# Fitting a helical minibinder to an oxidase surface

How can a helical protein cover a β-sheet where greasy side chains lie among polar and charged ones? Burying hydrocarbon is favorable, but a polar group stripped of water needs a new partner. Here a 65-residue minibinder meets that problem on a pyridoxamine 5'-phosphate oxidase family protein from an unclassified Rhizobium.

Target sequence: MSATFASIDKEDCLKLLDEIAFGNIVVRNDGPSNILPAFFVREGSKIFGLMLVASGDMQGAMDPDRWRLVANEIKGDQWYLVVISGPSQQFPVTEAFKGERAHAWRLLQERNPCWKGKKLDDVFSVSKKEVAVCFSMWLDEISGYRIESQLFQRLPDP

Starting binder: MKKKLSKKSLKKALMALIVALVDFLEDGDVEGLQEAIDEFRKYASPEEYELIKDVIEELIEAKQQ

The predicted pose of the binder on its target:
């Protein structure tokens, strides 16, 4: 059995991003990276999303300049990885960003039917443990990899 | 008791493994990838671990060629 890998061109990476709704924001730090689960949706050259941040991680470590978005999916004997970076922005819960949060939430609801008709705060209510943070990220840099192995066919179905 | 509490730990270990795999593919960090595999083993089923380990070891060999 052999595994191989290859880069994926930008057009195919974008198609994968349109299929994958969940990934991780990886925050570069001087120490270990933080990995934050995120729901996202692409609209043109921009990602809109919602990341889940432990309340203790909100301070100082939330610098959008240090973010990468990493998405992955296994399809048959292929494992796809997509990495995105670009100018990023948080949309705080303030009047100034109400429009941006509403826009992001609308896009996420279109992708996730179980959220249709619900308010963001009702699905991801602020808690003492985790906070939902809306964000955007431009698709300035995008890299993709396809890993192929017949061993993936031996995995149980998800 | 199954790995009920380790379900969150399994998800964290899997996410760390995916990040380590990306870093390996981009920068060749074999040590970071091997560390992530060892951590993943602690929480994965033996079947999941063996399949992922085999794929990753072949990728490491392929990149070194």
């Amino acid at each position: 059995m052999s595994a191989t890998f290859a880069s994926i061109d930008k057009e195919d990476c974008l198609k994968l991003l349109d299929e994958i709704a969940f990934g991780n924001i990886v925050v570069r730090n001087d120490g270990p990276s933080n990995i934050l689960p995120a729901f996202f949706v692409r609209e043109g050259s921009k990602i809109f999303g919602l990341m889940l941040v432990a309340s203790g991680d909100m301070q100082g470590a939330m610098d959008p300049d240090r973010w990468r978005l990493v998405a992955n999916e296994i399809k048959g004997d292929q494992w796809y990885l997509v990495v995105i970076s670009g100018p990023s922005q948080q949309f705080p819960v303030t009047e100034a960003f109400k429009g941006e949060r509403a826009h992001a939430w609308r896009l996420l609801q279109e992708r996730n039917p179980c959220w249709k008709g619900k308010k963001l705060d009702d699905v991801f209510s602020v808690s003492k443990k985790e906070v939902a943070v809306c964000f955007s990220m431009w698709l300035d840099e995008i890299s993709g990899y396809r890993i192929e192995s017949q061993l993936f066919q031996r995995l149980p179905d998800p | 008791m199954k790995k009920k509490l380790s379900k969150k730990s399994l998800k964290k270990a899997l996410m760390a493994l995916i990040v380590a795999l990306v870093d390996f593919l981009e920068d060749g960090d074999v040590e970071g990838l091997q560390e992530a595999i060892d951590e993943f083993r602690k929480y994965a089923s033996p079947e999941e671990y063996e399949l992922i380990k085999d794929v990753i070891e072949e990728l490491i060999e392929a990149k070194q060629q």

All structures and binding changes are computed predictions, unconfirmed by measurement. Each mutant is built from and compared with the baseline, the best design so far. Edited residues belong to the binder, and the partners they touch belong to the target.

## 1. A16V

Ala16, in helix 1, grazes target Ile35. How would you rate A16V?

Result: Most likely neutral, so the baseline stays. Valine rests against Ile35, but the added contact apparently counts for little.

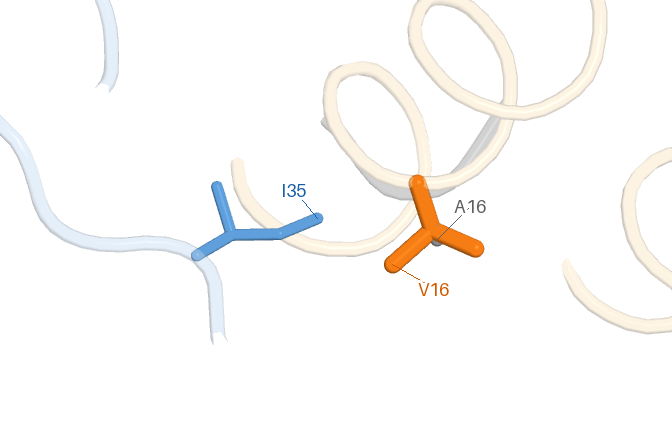
A16V beside target Ile35, with the old side chain gray, the new one orange and target residues blue. The close-ups each come from a single predicted structure, whose polar contacts are dashed; only those that persist from model to model count as bonds in the text.

## 2. L25V, L59F

Leu25 in helix 1 touches target Phe5 and Tyr145; Leu59 in helix 3 touches Ala3, Phe5 and Ile147. Will L25V with L59F strengthen binding?

Result: No, predicted binding weakens. No reliable pose emerges to show which edit is responsible.

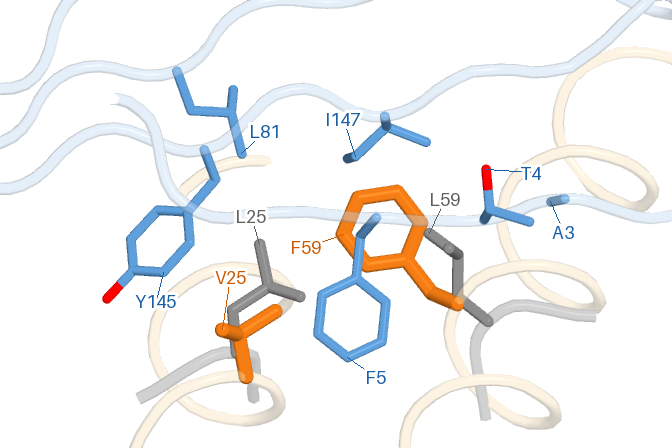
L25V and L59F overlaid on the baseline pose, near target Phe5, Tyr145 and Ile147.

## 3. E47R, L59H

In helix 3, Glu47 has no regular partner, while Leu59 meets target Ala3, Phe5 and Ile147. Is a colleague justified in expecting weaker binding from E47R with L59H?

Result: Yes, predicted binding is far weaker. The mutant's placement is uncertain, leaving the cause open.

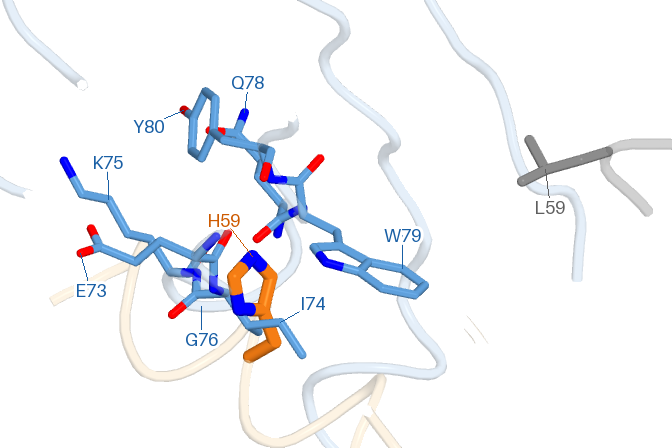
L59H overlaid on the baseline pose, with target residues Glu73 through Tyr80.

## 4. M15Q, V19M, E26M, V55W

Met15 touches target Asn24 and Ile35, Val19 touches Val26, Glu26 hydrogen-bonds to Tyr145, and Val55 meets Leu151 and Phe152. Does this quadruple mutant bind less well?

Result: Yes, far less well in the prediction, with no dependable pose. Tryptophan might crowd the interface, but any edit could contribute.

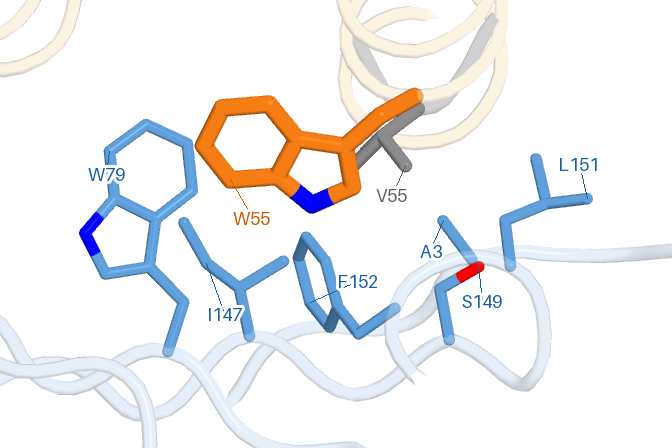
V55W overlaid on the baseline pose, near target Leu151 and Phe152.

## 5. M15L, I52N, D54N, A62L

Met15 lies against target Asn24 and Ile35. In helix 3, Ile52 lacks a steady partner, Asp54 skims Leu151 and Ala62 skims Ala3. How do these edits rate?

Result: Most likely very harmful. The pose is unresolved; polar asparagine at 52 could conceivably disturb the binder's own packing.

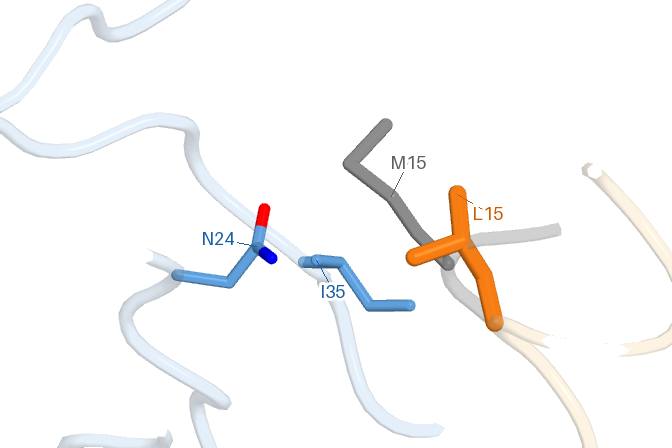
M15L beside target Asn24 and Ile35.

## 6. L59E

Leu59 sits against target Ala3, Phe5 and Ile147. Will introducing a charge with L59E strengthen binding?

Result: No, predicted strength is similar, and the baseline stays. Glutamate keeps only Phe5 as the pose shifts. Binder Leu21 and Leu25 lose contacts while Lys7 and Lys11 reach target Pro156, perhaps compensating.

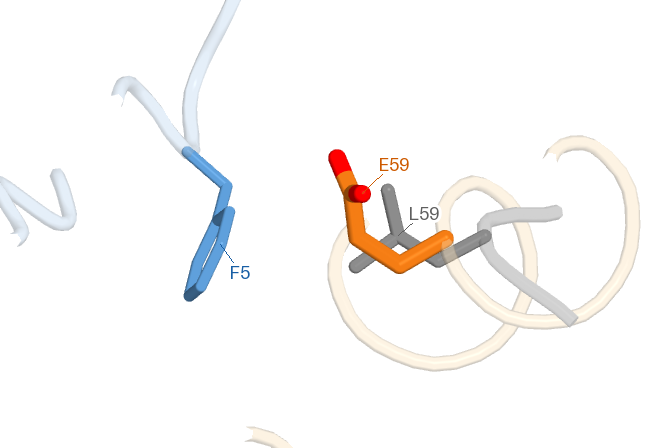
L59E near target Phe5, with the old binder overlaid on the new pose.

## 7. E26L, D54I

Glu26 hydrogen-bonds to target Tyr145, and Asp54 brushes Leu151. Is it true that E26L with D54I binds more poorly?

Result: Yes, according to the prediction. Leucine cannot make that hydrogen bond, a possible cause, though no trustworthy pose confirms it.

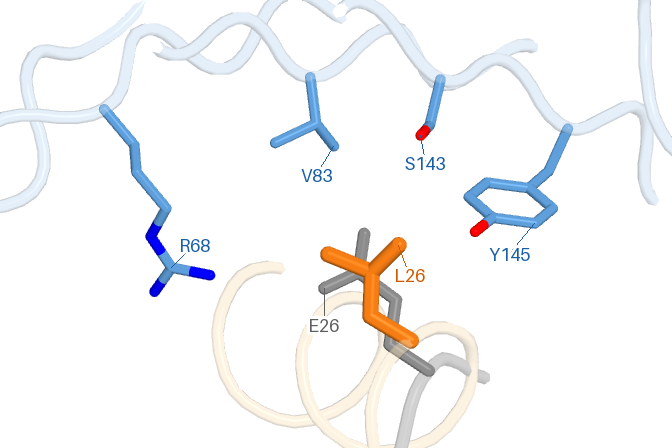
E26L near target Arg68 and Tyr145.

## 8. E48Y

Glu48, in helix 3, makes no lasting target contact. Does the E48Y mutant bind less well?

Result: No, it is predicted to bind better and becomes the baseline. Tyrosine lies against target Leu155, Pro156 and Pro158, probably extending the interface over their nonpolar surfaces.

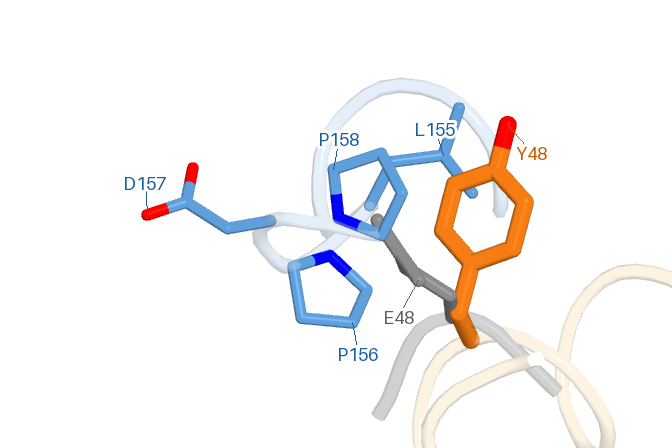
E48Y beside target Leu155, Pro156 and Pro158.

## 9. L25V

Leu25 spans target Phe5 and Tyr145. How would you rate L25V alone?

Result: Most likely harmful. Valine keeps Tyr145 but loses Phe5, suggesting that it is too short to bridge both rings.

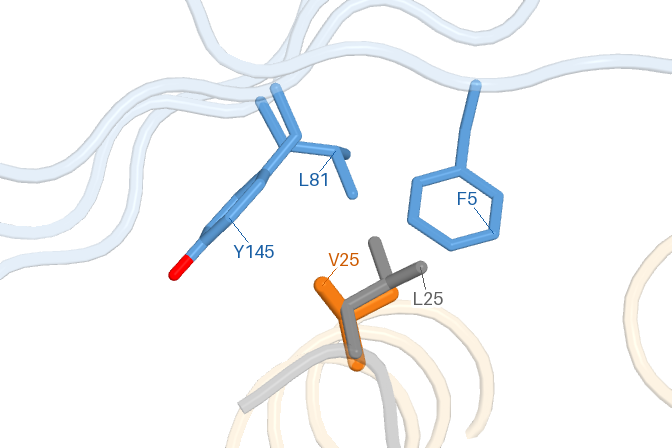
L25V with target Phe5, Leu81 and Tyr145.

## 10. L51I

Leu51, in helix 3, touches target Leu151 and Leu155. Will L51I engage the target more strongly?

Result: Yes, predicted binding improves, and the edit joins the baseline. Isoleucine keeps both partners and adds Arg154, while binder Val22, Val55 and Leu59 also gain contacts. Branching nearer the backbone may suit this target helix.

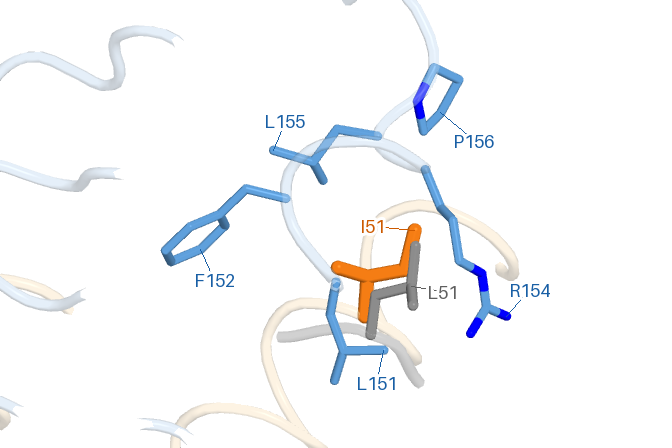
L51I beside target Leu151, Arg154 and Leu155.

## 11. L25F, E26M, I51W, V55M

Leu25 and Glu26 share target Tyr145, while Ile51 and Val55 share Leu151. Is a colleague justified in expecting these four bulkier replacements to weaken binding?

Result: Yes, predicted binding falls sharply. Phe25 and Trp51 gain partners, but Met26 cannot keep the Tyr145 hydrogen bond, and binder Tyr48 and Ile52 lose target Leu155. Added bulk may displace useful contacts.

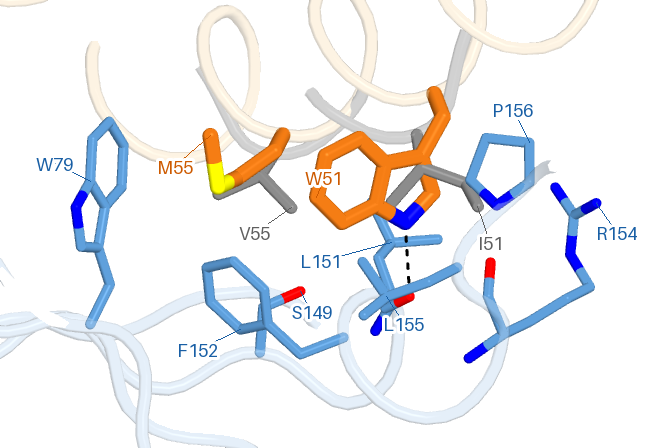
I51W and V55M near target Trp79, Leu151, Phe152 and Leu155.

## 12. V22E

Val22, in helix 1, rests on target Leu81 and Val83. Does the V22E mutant bind less well?

Result: Yes, as modelled. Glutamate gains a salt bridge to target Arg68 and a hydrogen bond to Ser143 but loses Leu81. These bonds may not repay the cost of dehydrating a charge.

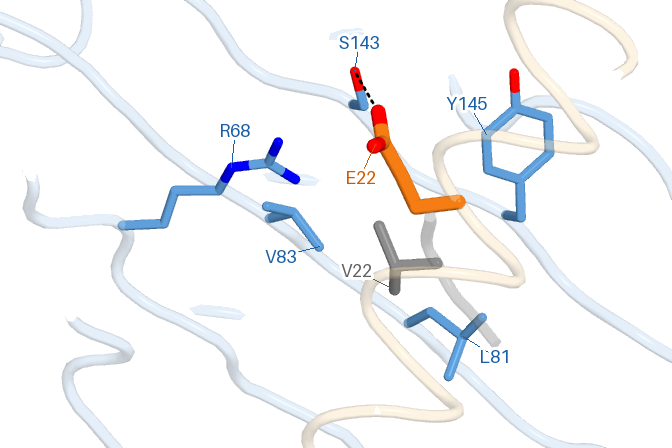
V22E among target Arg68, Leu81, Val83 and Ser143.

## 13. I18S, L21W, E26N, I52V

Ile18 touches target Asn72 and Trp79; Leu21 covers Trp79, Leu81 and Ile147; Glu26 bonds to Tyr145; and Ile52 now meets Leu155. How do these edits rate?

Result: Most likely very harmful. No clear pose emerges, though reshaping three sheet-facing residues plausibly spoils the fit.

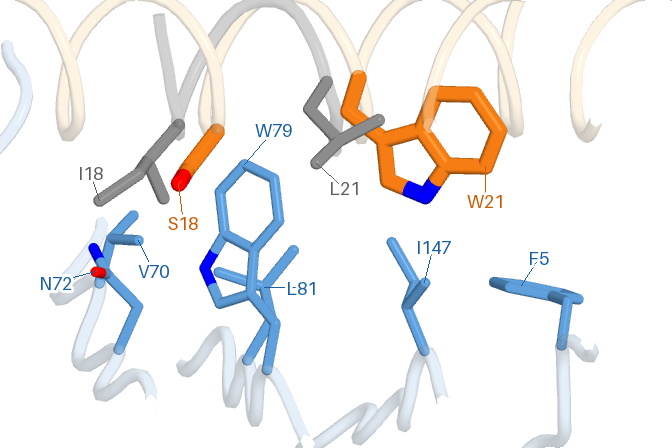
I18S and L21W near target Asn72, Trp79 and Leu81.

## 14. L21N, E26D, I51L, L59S

Leu21 and Leu59 share target Ile147, Glu26 bonds to Tyr145, and Ile51 meets Leu151, Arg154 and Leu155. Will these edits strengthen binding?

Result: No, predicted binding is far weaker, and the pose is uncertain. Replacing two leucines with small polar residues may sacrifice hydrophobic burial.

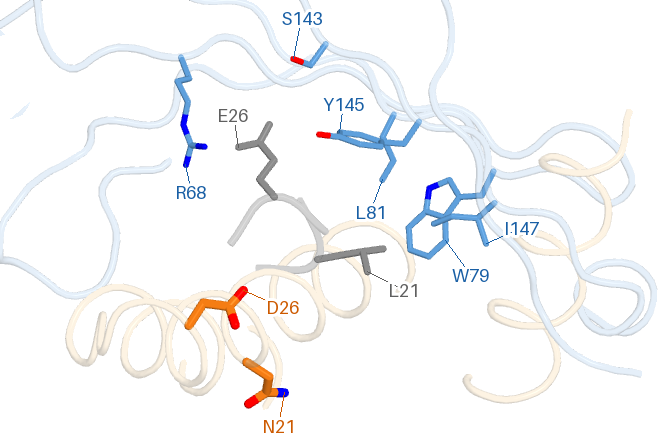
L21N and E26D overlaid on the baseline pose, near target Trp79 and Tyr145.

## 15. L21K, D23W

Leu21 covers target Trp79, Leu81 and Ile147, while Asp23 forms a salt bridge with Arg68. Is it true that L21K with D23W binds more poorly?

Result: Yes, far more poorly in the prediction. Without a reliable pose, a buried charge and a lost salt bridge both remain suspects.

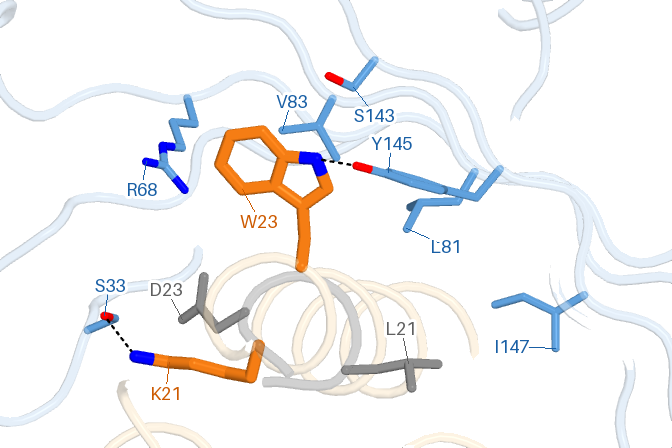
L21K and D23W near target Arg68, Leu81 and Ile147.

## 16. I18W, D23E

Ile18 touches target Asn72 and Trp79, and Asp23 pairs with Arg68. Does I18W with D23E bind less well?

Result: Yes, predicted binding drops steeply. Tryptophan adds Ile74 and Leu81, but Glu23 only grazes Arg68, and binder Glu26 loses its hydrogen bond to Tyr145. The polar losses may outweigh the extra packing.

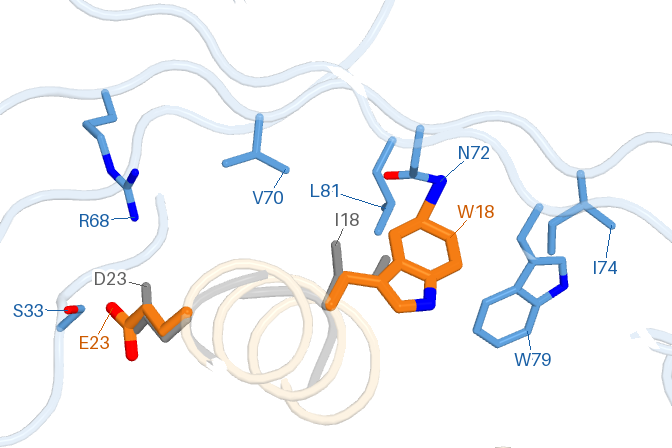
I18W and D23E with target Arg68, Asn72, Ile74 and Trp79.

## 17. L14Y, I18V

Leu14 has no consistent target partner; Ile18, one turn along helix 1, meets Asn72 and Trp79. How would you rate L14Y with I18V?

Result: Most likely beneficial, and both edits enter the baseline. Tyr14 packs against and hydrogen-bonds to Asn72 and Trp79, while Val18 keeps Asn72. Binder Ile52 and Ile56 also reach Trp79. Valine may make room for tyrosine, though neither edit is tested alone.

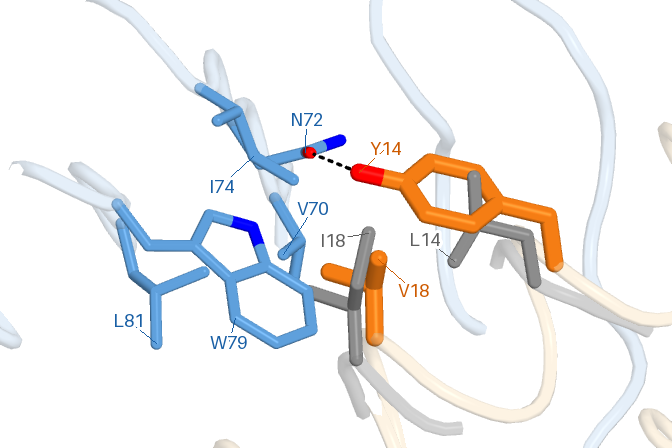
L14Y and I18V beside target Asn72 and Trp79.

## 18. K11A, D54K, E58D, L59V

Lys11 lacks a steady partner, Asp54 brushes target Leu151, Glu58 meets Ser2 and Ala3, and Leu59 touches Ala3, Thr4, Phe5 and Ile147. Will these edits strengthen binding?

Result: Yes, in the prediction, and all four carry forward. Ala11 stays uninvolved, Lys54 rests on Leu151, Asp58 preserves a hydrogen bond to the Ala3 backbone, and Val59 keeps Phe5 and Ile147. Binder Ala62 and Lys63 gain Phe5, so shorter side chains may let helix 3 settle closer.

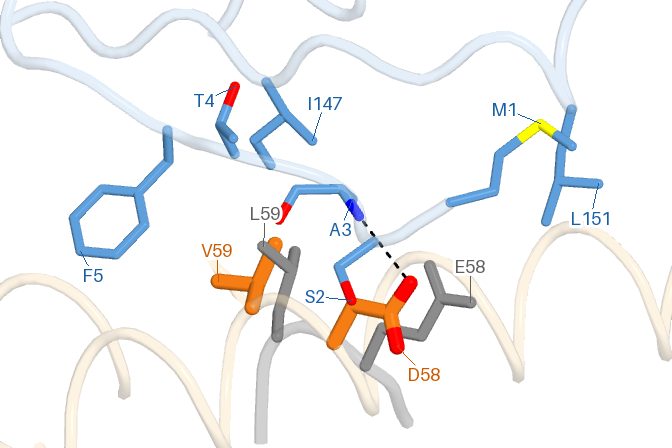
E58D and L59V near target Ser2, Ala3, Phe5 and Ile147.

## 19. A62Q

Ala62, late in helix 3, touches target Phe5. Is a colleague justified in expecting A62Q to weaken binding?

Result: No, predicted binding is comparable, and the baseline stays. Glutamine adds Thr4 and a hydrogen bond to the Phe5 backbone, perhaps offset by binder Leu21 losing target Ile147.

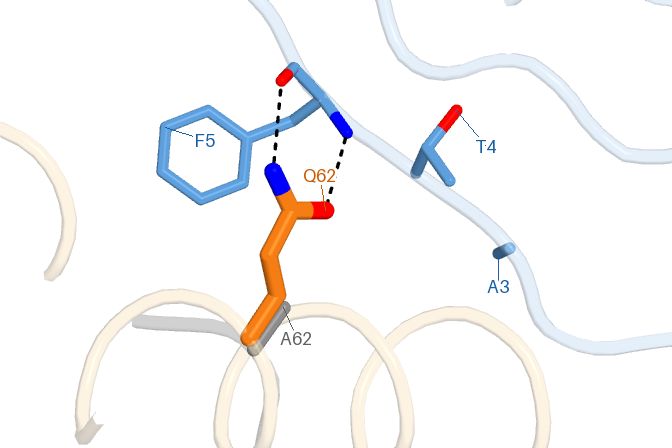
A62Q beside target Ala3, Thr4 and Phe5.

## What this target wants

The best design is mutant 18, predicted to bind far better than the start. It carries K11A, L14Y, I18V, E48Y, L51I, D54K, E58D and L59V.

Final binder: MKKKLSKKSLAKAYMALVVALVDFLEDGDVEGLQEAIDEFRKYASPEYYEIIKKVIEDVIEAKQQ

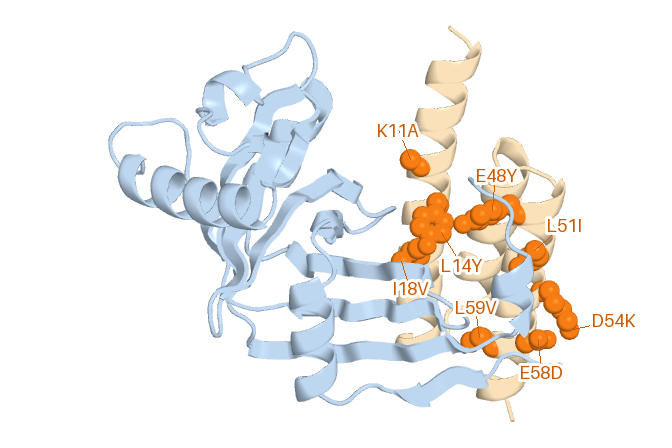
The final complex, with the target pale blue, the binder pale orange and side chains that differ from the start as orange spheres.

On binder helix 1, the predictions favor an aliphatic center: Leu21 and Val22 over the sheet around target Leu81, and Leu25 bridging target Phe5 and Tyr145. Polar links flank it, from Asp23 to target Arg68, Glu26 to target Tyr145, and Tyr14, accompanied by a small Val18, to target Asn72 and Trp79.

On helix 3, they favor aromatic Tyr48 and branched Ile51 against target Leu155, with compact Val55 beside target Phe152 and acidic Asp58 at the target's N-terminal backbone. Position 59 accommodates leucine or valine, and even glutamate with a shifted pose.

The predictions argue against shortening Leu25 to valine or placing glutamate at 22. Every mutant replacing Leu21, Asp23 or Glu26 also fares worse, although always alongside other edits. Extra bulk appears a poor bargain when it costs existing polar links.